Sequence changes in a nanobody against a DUF493 family protein from Crocinitomicaceae

The surface covered by the binder was formed by neighbouring strands of the target, the loops beside them, part of a helical face and the chain's C-terminal end. It offered nonpolar side chains, lysines and exposed backbone. The target was a DUF493 family protein from Crocinitomicaceae, and the binder was a nanobody. Structures and outcomes alike were computed, not measured, so experiments might show different effects on binding.

Target sequence: MDDRFEKLRELLENLNYPSVYMYKFIVKQDPNKVAEIKKCFNESAEITTKPSKNGNYISVSVKEMMLNSEAIIERYKAVGQIDNVITL

Starting nanobody: QVKLEESGGGLVQAGGSLRLSCAASGRLSSVTLQGWFRQTPGKERELVAAINIRYGITHYADSVKGRFTISRDNAKSTVYLQMNSLKPEDTAVYYCAAFDWDDDDVYWGPGTQVTVSS

Predicted structure:
């Protein structure tokens, strides 16, 4: 099984649903990347950004109410299509 | 709070291999990612490879896929970058990085020079 999300699925199955889930990503200082990430989430998702100390990168935090583990995996897959986004 | 120390850099001929190591120490309980970035003079620091500690998700720059492999020794909080089939364009200062979830910030090592001669 070559599913890169297998370990994540196991961890997510131990959570209670629905619940607020927090994602964090790191991107280069490029506001277009933040906008691309935002499009992967529901309009109501809470998005917070914070520049790194040296200013080269932006930390993007997303909180969204998630109904189940499959929905979380699909969020990671959608963001994973965006070039140069690091998942935390 | 987080200290990073790189080792393993140096001079190597094109086609050769190097293995970089980065040991993390200090308060690590909320570090969720470790990885490697590189920088050449006049350019911005770019991702090379990173590994998410909690989920095992890896990231690679397209320019290194198939040639570089990131791995982690969880007991030692140490990441390794195995660099094979090195090219002159891989010449750079390689920085170890760690992201701390609670601090919402990235910590950097001092960097190690990798030079690939043609």
């Amino acid at each position: 099984m070559d599913d890169r999300f297998e370990k994540l699925r196991e961890l997510l199955e131990n959570l209670n649903y629905p619940s607020v889930y927090m994602y964090k990503f790191i991107v280069k200082q490029d506001p277009n990347k933040v906008a691309e990430i935002k499009k992967c989430f529901n309009e109501s998702a809470e998005i917070t950004t914070k520049p790194s100390k040296n200013g080269n990168y932006i930390s993007v935090s997303v909180k969204e109410m998630m109904l189940n583990s499959e929905a979380i995996i699909e969020r990671y897959k959608a963001v994973g299509q965006i070039d140069n986004v690091i998942t935390l | 709070q987080v200290k990073l120390e790189e080792s393993g850099g140096g001079l190597v001929q094109a086609g050769g291999s190097l293995r970089l190591s980065c040991a993390a120490s200090g308060r690590l309980s909320s570090v969720t990612l470790q990885g490697w970035f590189r920088q050449t003079p006049g350019k911005e620091r770019e991702l090379v490879a990173a590994i998410n500690i909690r989920y095992g998700i890896t990231h690679y720059a397209d320019s290194v896929k198939g040639r570089f492999t990131i791995s982690r020794d969880n007991a030692k909080s140490t990441v390794y970058l195995q660099m094979n089939s090195l090219k002159p364009e891989d010449t750079a200062v390689y920085y170890c990085a760690a992201f701390d979830w609670d601090d919402d910030d990235v910590y950097w090592g001092p960097g190690t020079q990798v030079t690939v001669s043609s």

Residues were numbered sequentially along each chain as shown. In the starting model, binder Leu33, His59 and Phe99 packed against the target's C-terminal end, around Ile86 and Leu88. Binder Trp101 lay on Met22, Lys24 and Leu88, and Asp104 formed a salt bridge with Lys24. Tyr55 reached Leu8 on the helical face. Each candidate below was compared with the running best, which at first was the starting nanobody.

1. The first candidate carried two mutations, His59Tyr in CDR2 and Phe99Tyr in CDR3. His59 had packed on target Ile86 and Thr87 and hydrogen-bonded to the backbone of Thr87, while Phe99 had packed on Ile26 and Leu88. Predicted affinity rose, and both mutations were carried forward. Tyr59 kept the hydrogen bond and the Ile86 packing; Tyr99 packed on Lys24 and Leu88 and hydrogen-bonded to Lys24. The added hydroxyl at position 99 probably suited the lysine, but the pair was not separated here.

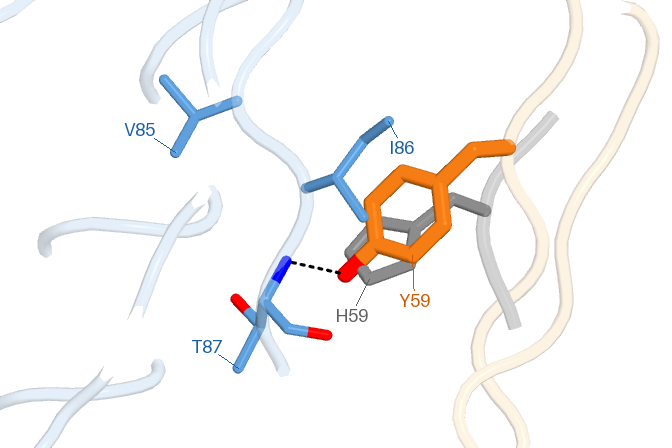
Close-up of His59Tyr with target residues Val85, Ile86 and Thr87; the old side chain is gray, the new one orange and the target's residues blue. These views use one predicted model apiece and draw its polar contacts as dashes; the discussion ignores those that don't recur across predictions.

2. Next came Tyr55Asp, also in CDR2. Tyr55 had packed on target Phe5, Leu8 and Thr87. The mutation raised predicted affinity and joined the running best. Asp55 kept only the packing on Phe5, with no salt bridge modelled. The contacts therefore do not explain the gain; they suggest only that the tyrosine's broader packing was dispensable.

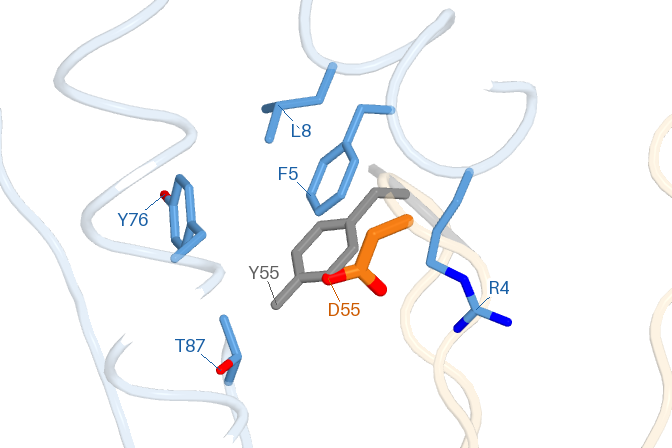
Close-up of Tyr55Asp with target residues Arg4, Phe5, Leu8, Tyr76 and Thr87.

3. Tyr59His restored the starting residue at position 59 while leaving Tyr99 and Asp55 in place. Tyr59 had packed on target Ile86 and hydrogen-bonded to the backbone of Thr87. Predicted affinity fell, so Tyr59 was retained. His59 still packed on Ile86 but no longer made the hydrogen bond, a plausible cost in this background. Binder Leu47 gained packing on Ile86, evidently without making up the difference.

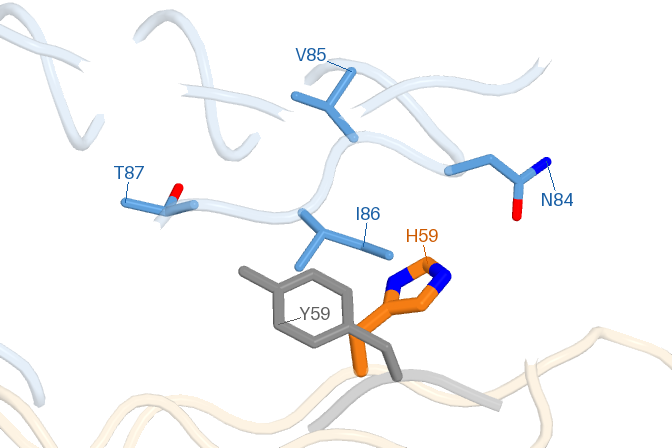
Close-up of Tyr59His with target residues Asn84, Val85, Ile86 and Thr87.

4. This candidate combined Arg54Ala and Gly56Gln in CDR2. Arg54 had hydrogen-bonded to the backbone of target Leu88, whereas Gly56 had no lasting contact. With both mutations present, predicted affinity fell and the running best stood. Ala54 came only marginally near Lys7, and Gln56 found no stable partner. Alanine has no polar side-chain group to replace the arginine's hydrogen bond, which may account for the loss, though the mutations were made together.

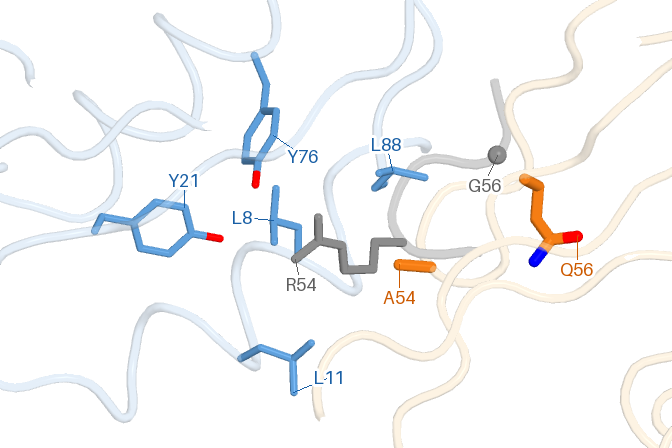
Close-up of Arg54Ala and Gly56Gln with target residues Leu8, Leu11, Tyr21, Tyr76 and Leu88.

5. Leu33Asn in CDR1 was paired with Asp55Thr in CDR2. Leu33 had packed on target Ile86 and Leu88, and Asp55 on Phe5. A sharp fall in predicted affinity followed, and neither mutation was kept. Asn33 hydrogen-bonded to the backbone of Thr87 and still packed on Leu88, but lost Ile86; Thr55 packed on Leu8. Tyr59 also lost its packing on Ile86 and its hydrogen bond to Thr87. A polar side chain in a nonpolar patch is a likely contributor, but the shares of the two mutations are unknown.

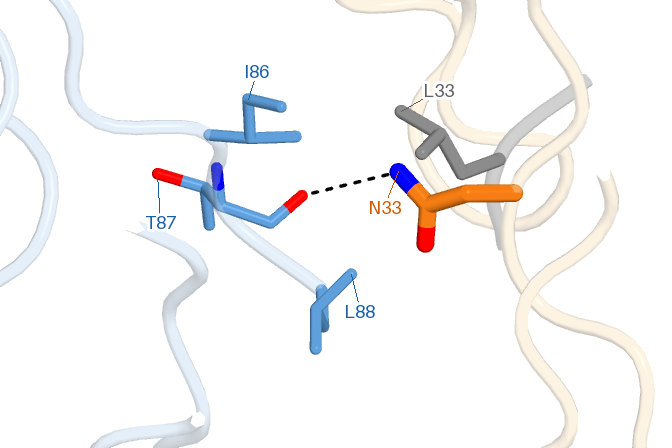
Close-up of Leu33Asn with target residues Ile86, Thr87 and Leu88.

6. Tyr99Phe was made alone. Tyr99 had packed on target Leu88 and hydrogen-bonded to Lys24. Predicted affinity fell, leaving Tyr99 in the running best. Phe99 packed on Ile26 and Leu88, but without a hydroxyl it could not hydrogen-bond to Lys24. In this background, that loss probably outweighed the extra nonpolar packing.

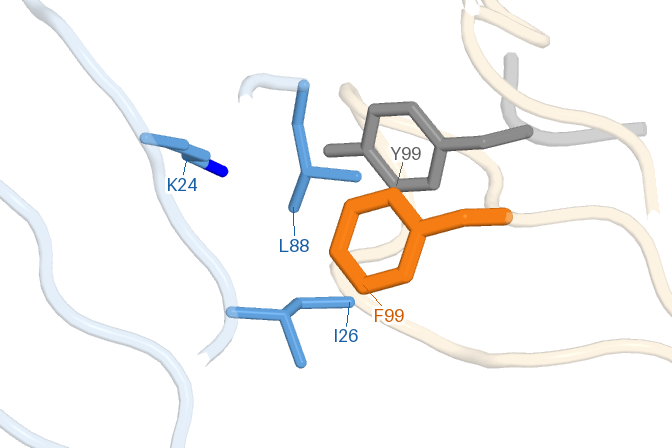
Close-up of Tyr99Phe with target residues Lys24, Ile26 and Leu88.

7. Both tyrosines were replaced in the next candidate, by Tyr59Ser and Tyr99Asp. Tyr59 had packed on target Ile86 and hydrogen-bonded to the Thr87 backbone; Tyr99 had packed on Leu88 and hydrogen-bonded to Lys24. Predicted affinity fell sharply, and the mutations were dropped. The model gave no dependable placement, so there were no new contacts to interpret. Losing two aromatic rings beside nonpolar residues may have been costly, but the mutations cannot be judged separately.

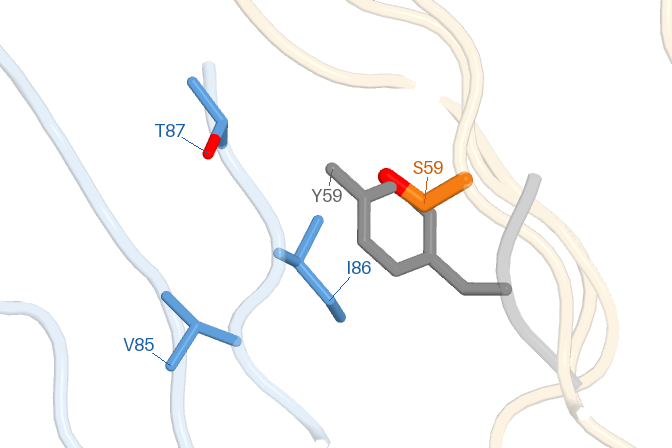
Close-up of Tyr59Ser with target residues Val85, Ile86 and Thr87.

8. Arg54Ala was then made without a change at Gly56. As before, Arg54 had hydrogen-bonded to the backbone of target Leu88. Predicted affinity fell sharply, and Arg54 stayed. The binder could not be placed reliably, so the new contacts are unknown. Since alanine alone was harmful, the earlier loss with Gly56Gln need not be blamed on the glutamine; the missing arginine hydrogen bond remains a reasonable explanation.

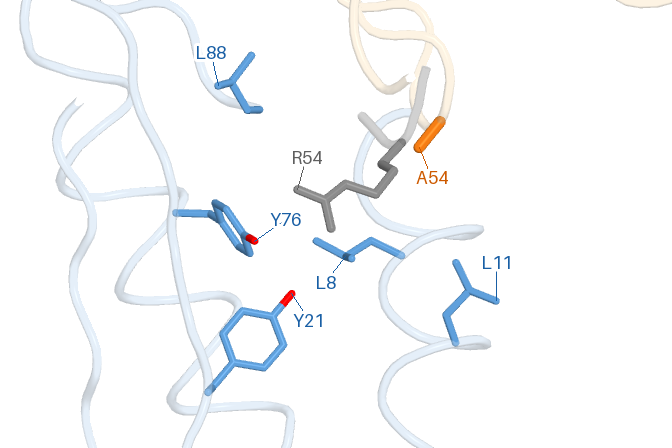
Close-up of Arg54Ala with target residues Leu8, Leu11, Tyr21, Tyr76 and Leu88.

9. Asn52Val changed another CDR2 position. Asn52 had hydrogen-bonded to the backbone of target Thr87. The result was a rise in predicted affinity, and Val52 entered the running best. Val52 gave up that hydrogen bond and packed on Leu88 instead, while Tyr99 gained packing on Lys24 and Ile26. Asp104 lost its salt bridge with Lys50. A nonpolar side chain probably matched Leu88 better than the polar asparagine did.

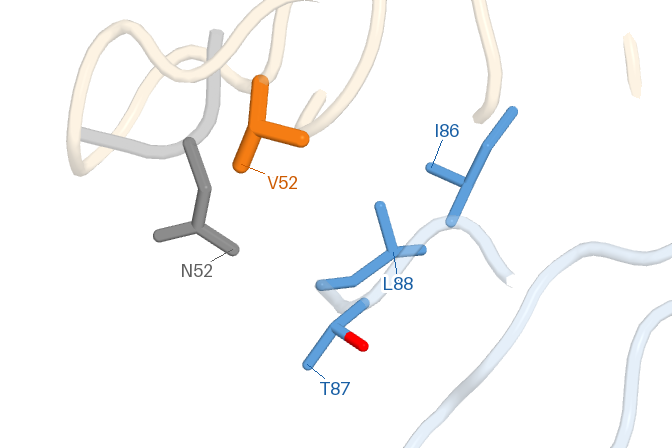
Close-up of Asn52Val with target residues Ile86, Thr87 and Leu88.

10. Arg54Phe and Tyr59Leu were introduced together. Arg54 had hydrogen-bonded to the backbone of target Leu88; Tyr59 had packed on Ile86 and hydrogen-bonded to the backbone of Thr87. Predicted affinity dropped steeply, and the running best was unchanged. No trustworthy arrangement emerged from which to read contacts. Neither new side chain can form a hydrogen bond, a likely handicap where the old ones did, although their separate effects are unresolved.

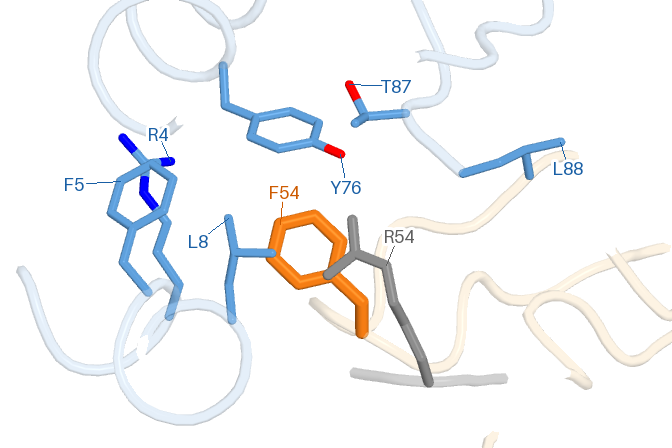
Close-up of Arg54Phe with target residues Arg4, Phe5, Leu8, Tyr76, Thr87 and Leu88.

11. Arg54Ala was repeated, now with Val52 present. Arg54 again supplied a hydrogen bond to the backbone of target Leu88. Predicted affinity fell, and arginine was retained. Ala54 had no lasting contact, and neighbouring Val52 lost its packing on Leu88. The likely reason is again the loss of a polar side chain that could hold the target's backbone.

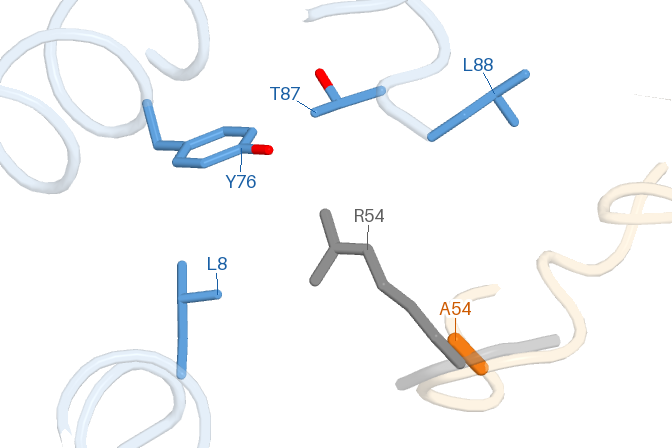
Close-up of Arg54Ala with target residues Leu8, Tyr76, Thr87 and Leu88.

12. Two CDR3 mutations, Tyr99Phe and Val106Phe, were combined. Tyr99 had hydrogen-bonded to target Lys24 and packed on Lys24, Ile26, Ser59 and Leu88; Val106 had only grazed Ser52. Predicted affinity rose, and both mutations were carried forward. Phe99 packed on Ile26, Ser59 and Leu88, while Phe106 packed on Ile26 and Ser52. Larger nonpolar coverage around Ile26 may have offset the lost hydrogen bond, but the gain belongs to the pair.

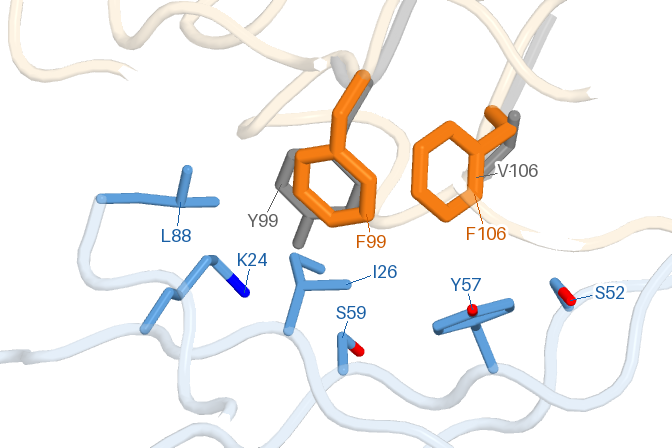
Close-up of Tyr99Phe and Val106Phe with target residues Lys24, Ile26, Ser52, Tyr57, Ser59 and Leu88.

13. Leu33Ile exchanged one nonpolar CDR1 side chain for another. Leu33 had packed on target Ile86 and Leu88. Predicted affinity fell, and leucine remained. Ile33 kept Leu88 but lost Ile86, and Val52 no longer packed on Leu88. Leucine and isoleucine match in size and polarity, so the difference in branching may have weakened the fit.

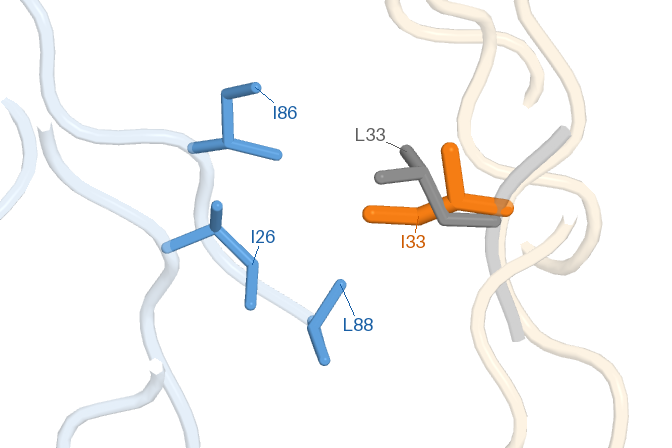
Close-up of Leu33Ile with target residues Ile26, Ile86 and Leu88.

14. Tyr59His was tested again, now alongside Val52, Phe99 and Phe106. Tyr59 had packed on target Ile86 and hydrogen-bonded to the backbone of Thr87. Predicted affinity was essentially unchanged, and Tyr59 stayed in the running best. His59 packed on Ile86 without the hydrogen bond, and Val52 lost Leu88 while Thr32 gained it. The tyrosine's advantage thus seemed to depend on its surroundings.

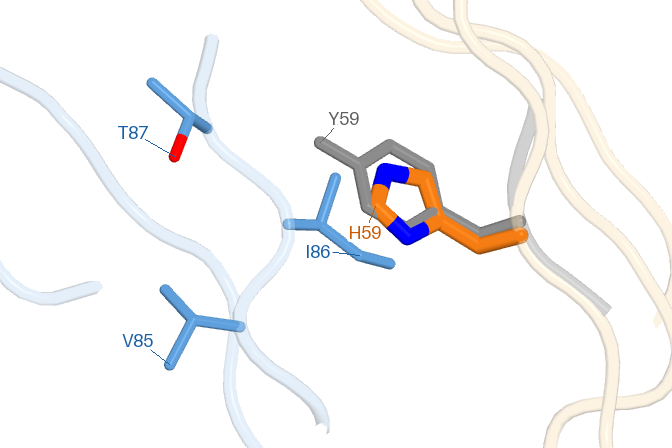
Close-up of Tyr59His with target residues Val85, Ile86 and Thr87.

15. Phe106Leu shortened the CDR3 side chain that had packed on target Ile26 and Ser52. Predicted affinity again held level, and Phe106 was kept. Leu106 packed on Ser52 but not Ile26, while Leu47 gained Ile86 and Phe99 gained Lys24. Those gains may have balanced the loss, suggesting that an aromatic ring was not essential at position 106.

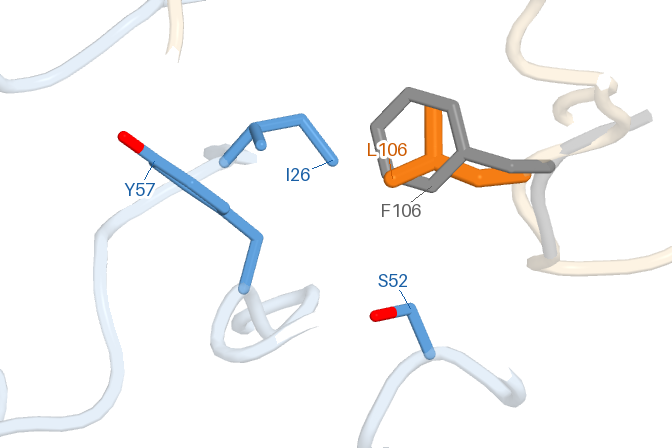
Close-up of Phe106Leu with target residues Ile26, Ser52 and Tyr57.

16. Tyr59Arg and Phe99Pro were made together. Tyr59 had packed on target Ile86 and hydrogen-bonded to the Thr87 backbone; Phe99 had packed on Ile26, Ser59 and Leu88. Predicted affinity fell sharply, and neither mutation was adopted. The modelled placement was too uncertain to supply contacts. Losing aromatic surface at both positions is a plausible cause, with no way to divide the effect.

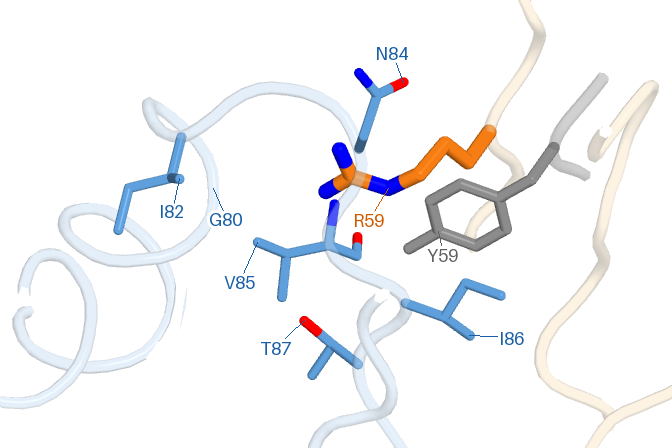
Close-up of Tyr59Arg with target residues Gly80, Ile82, Asn84, Val85, Ile86 and Thr87.

The overall best was the candidate that introduced Phe99 and Phe106. Relative to the starting nanobody it carried Asn52Val, Tyr55Asp, His59Tyr and Val106Phe, with position 99 back to phenylalanine. Its predicted affinity was far higher than the start's.

Final nanobody: QVKLEESGGGLVQAGGSLRLSCAASGRLSSVTLQGWFRQTPGKERELVAAIVIRDGITYYADSVKGRFTISRDNAKSTVYLQMNSLKPEDTAVYYCAAFDWDDDDFYWGPGTQVTVSS

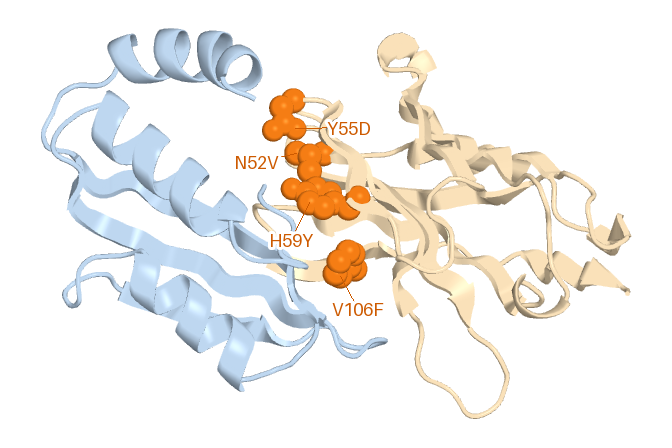
The whole final complex, with the target pale blue, the binder pale orange and the side chains that differ from the start shown as orange spheres.

For this target, the predictions favor a binder that covers the C-terminal end with nonpolar side chains while holding its backbone through hydrogen bonds. Position 33 favored leucine over isoleucine, and position 52 favored valine over asparagine. Arginine at 54 was the most consistent requirement: alanine was predicted to weaken binding in every background tried. Position 59 suited tyrosine, though histidine was its equal in the final background; serine, leucine and arginine appeared only in poor combinations.

Position 99 favored an aromatic residue. Tyrosine surpassed phenylalanine early on, yet phenylalanine succeeded alongside Phe106, where leucine did equally well. Aspartate was preferred to tyrosine at 55 for reasons the contacts leave open. Trp101 and Asp104 also carried much of the modelled interface, on the nonpolar strand surface and at the lysines, but neither was varied. The predictions advise against removing Arg54 and caution against polar replacements at 33 or loss of the aromatic residues at 59 and 99, although those last warnings rest on paired mutations.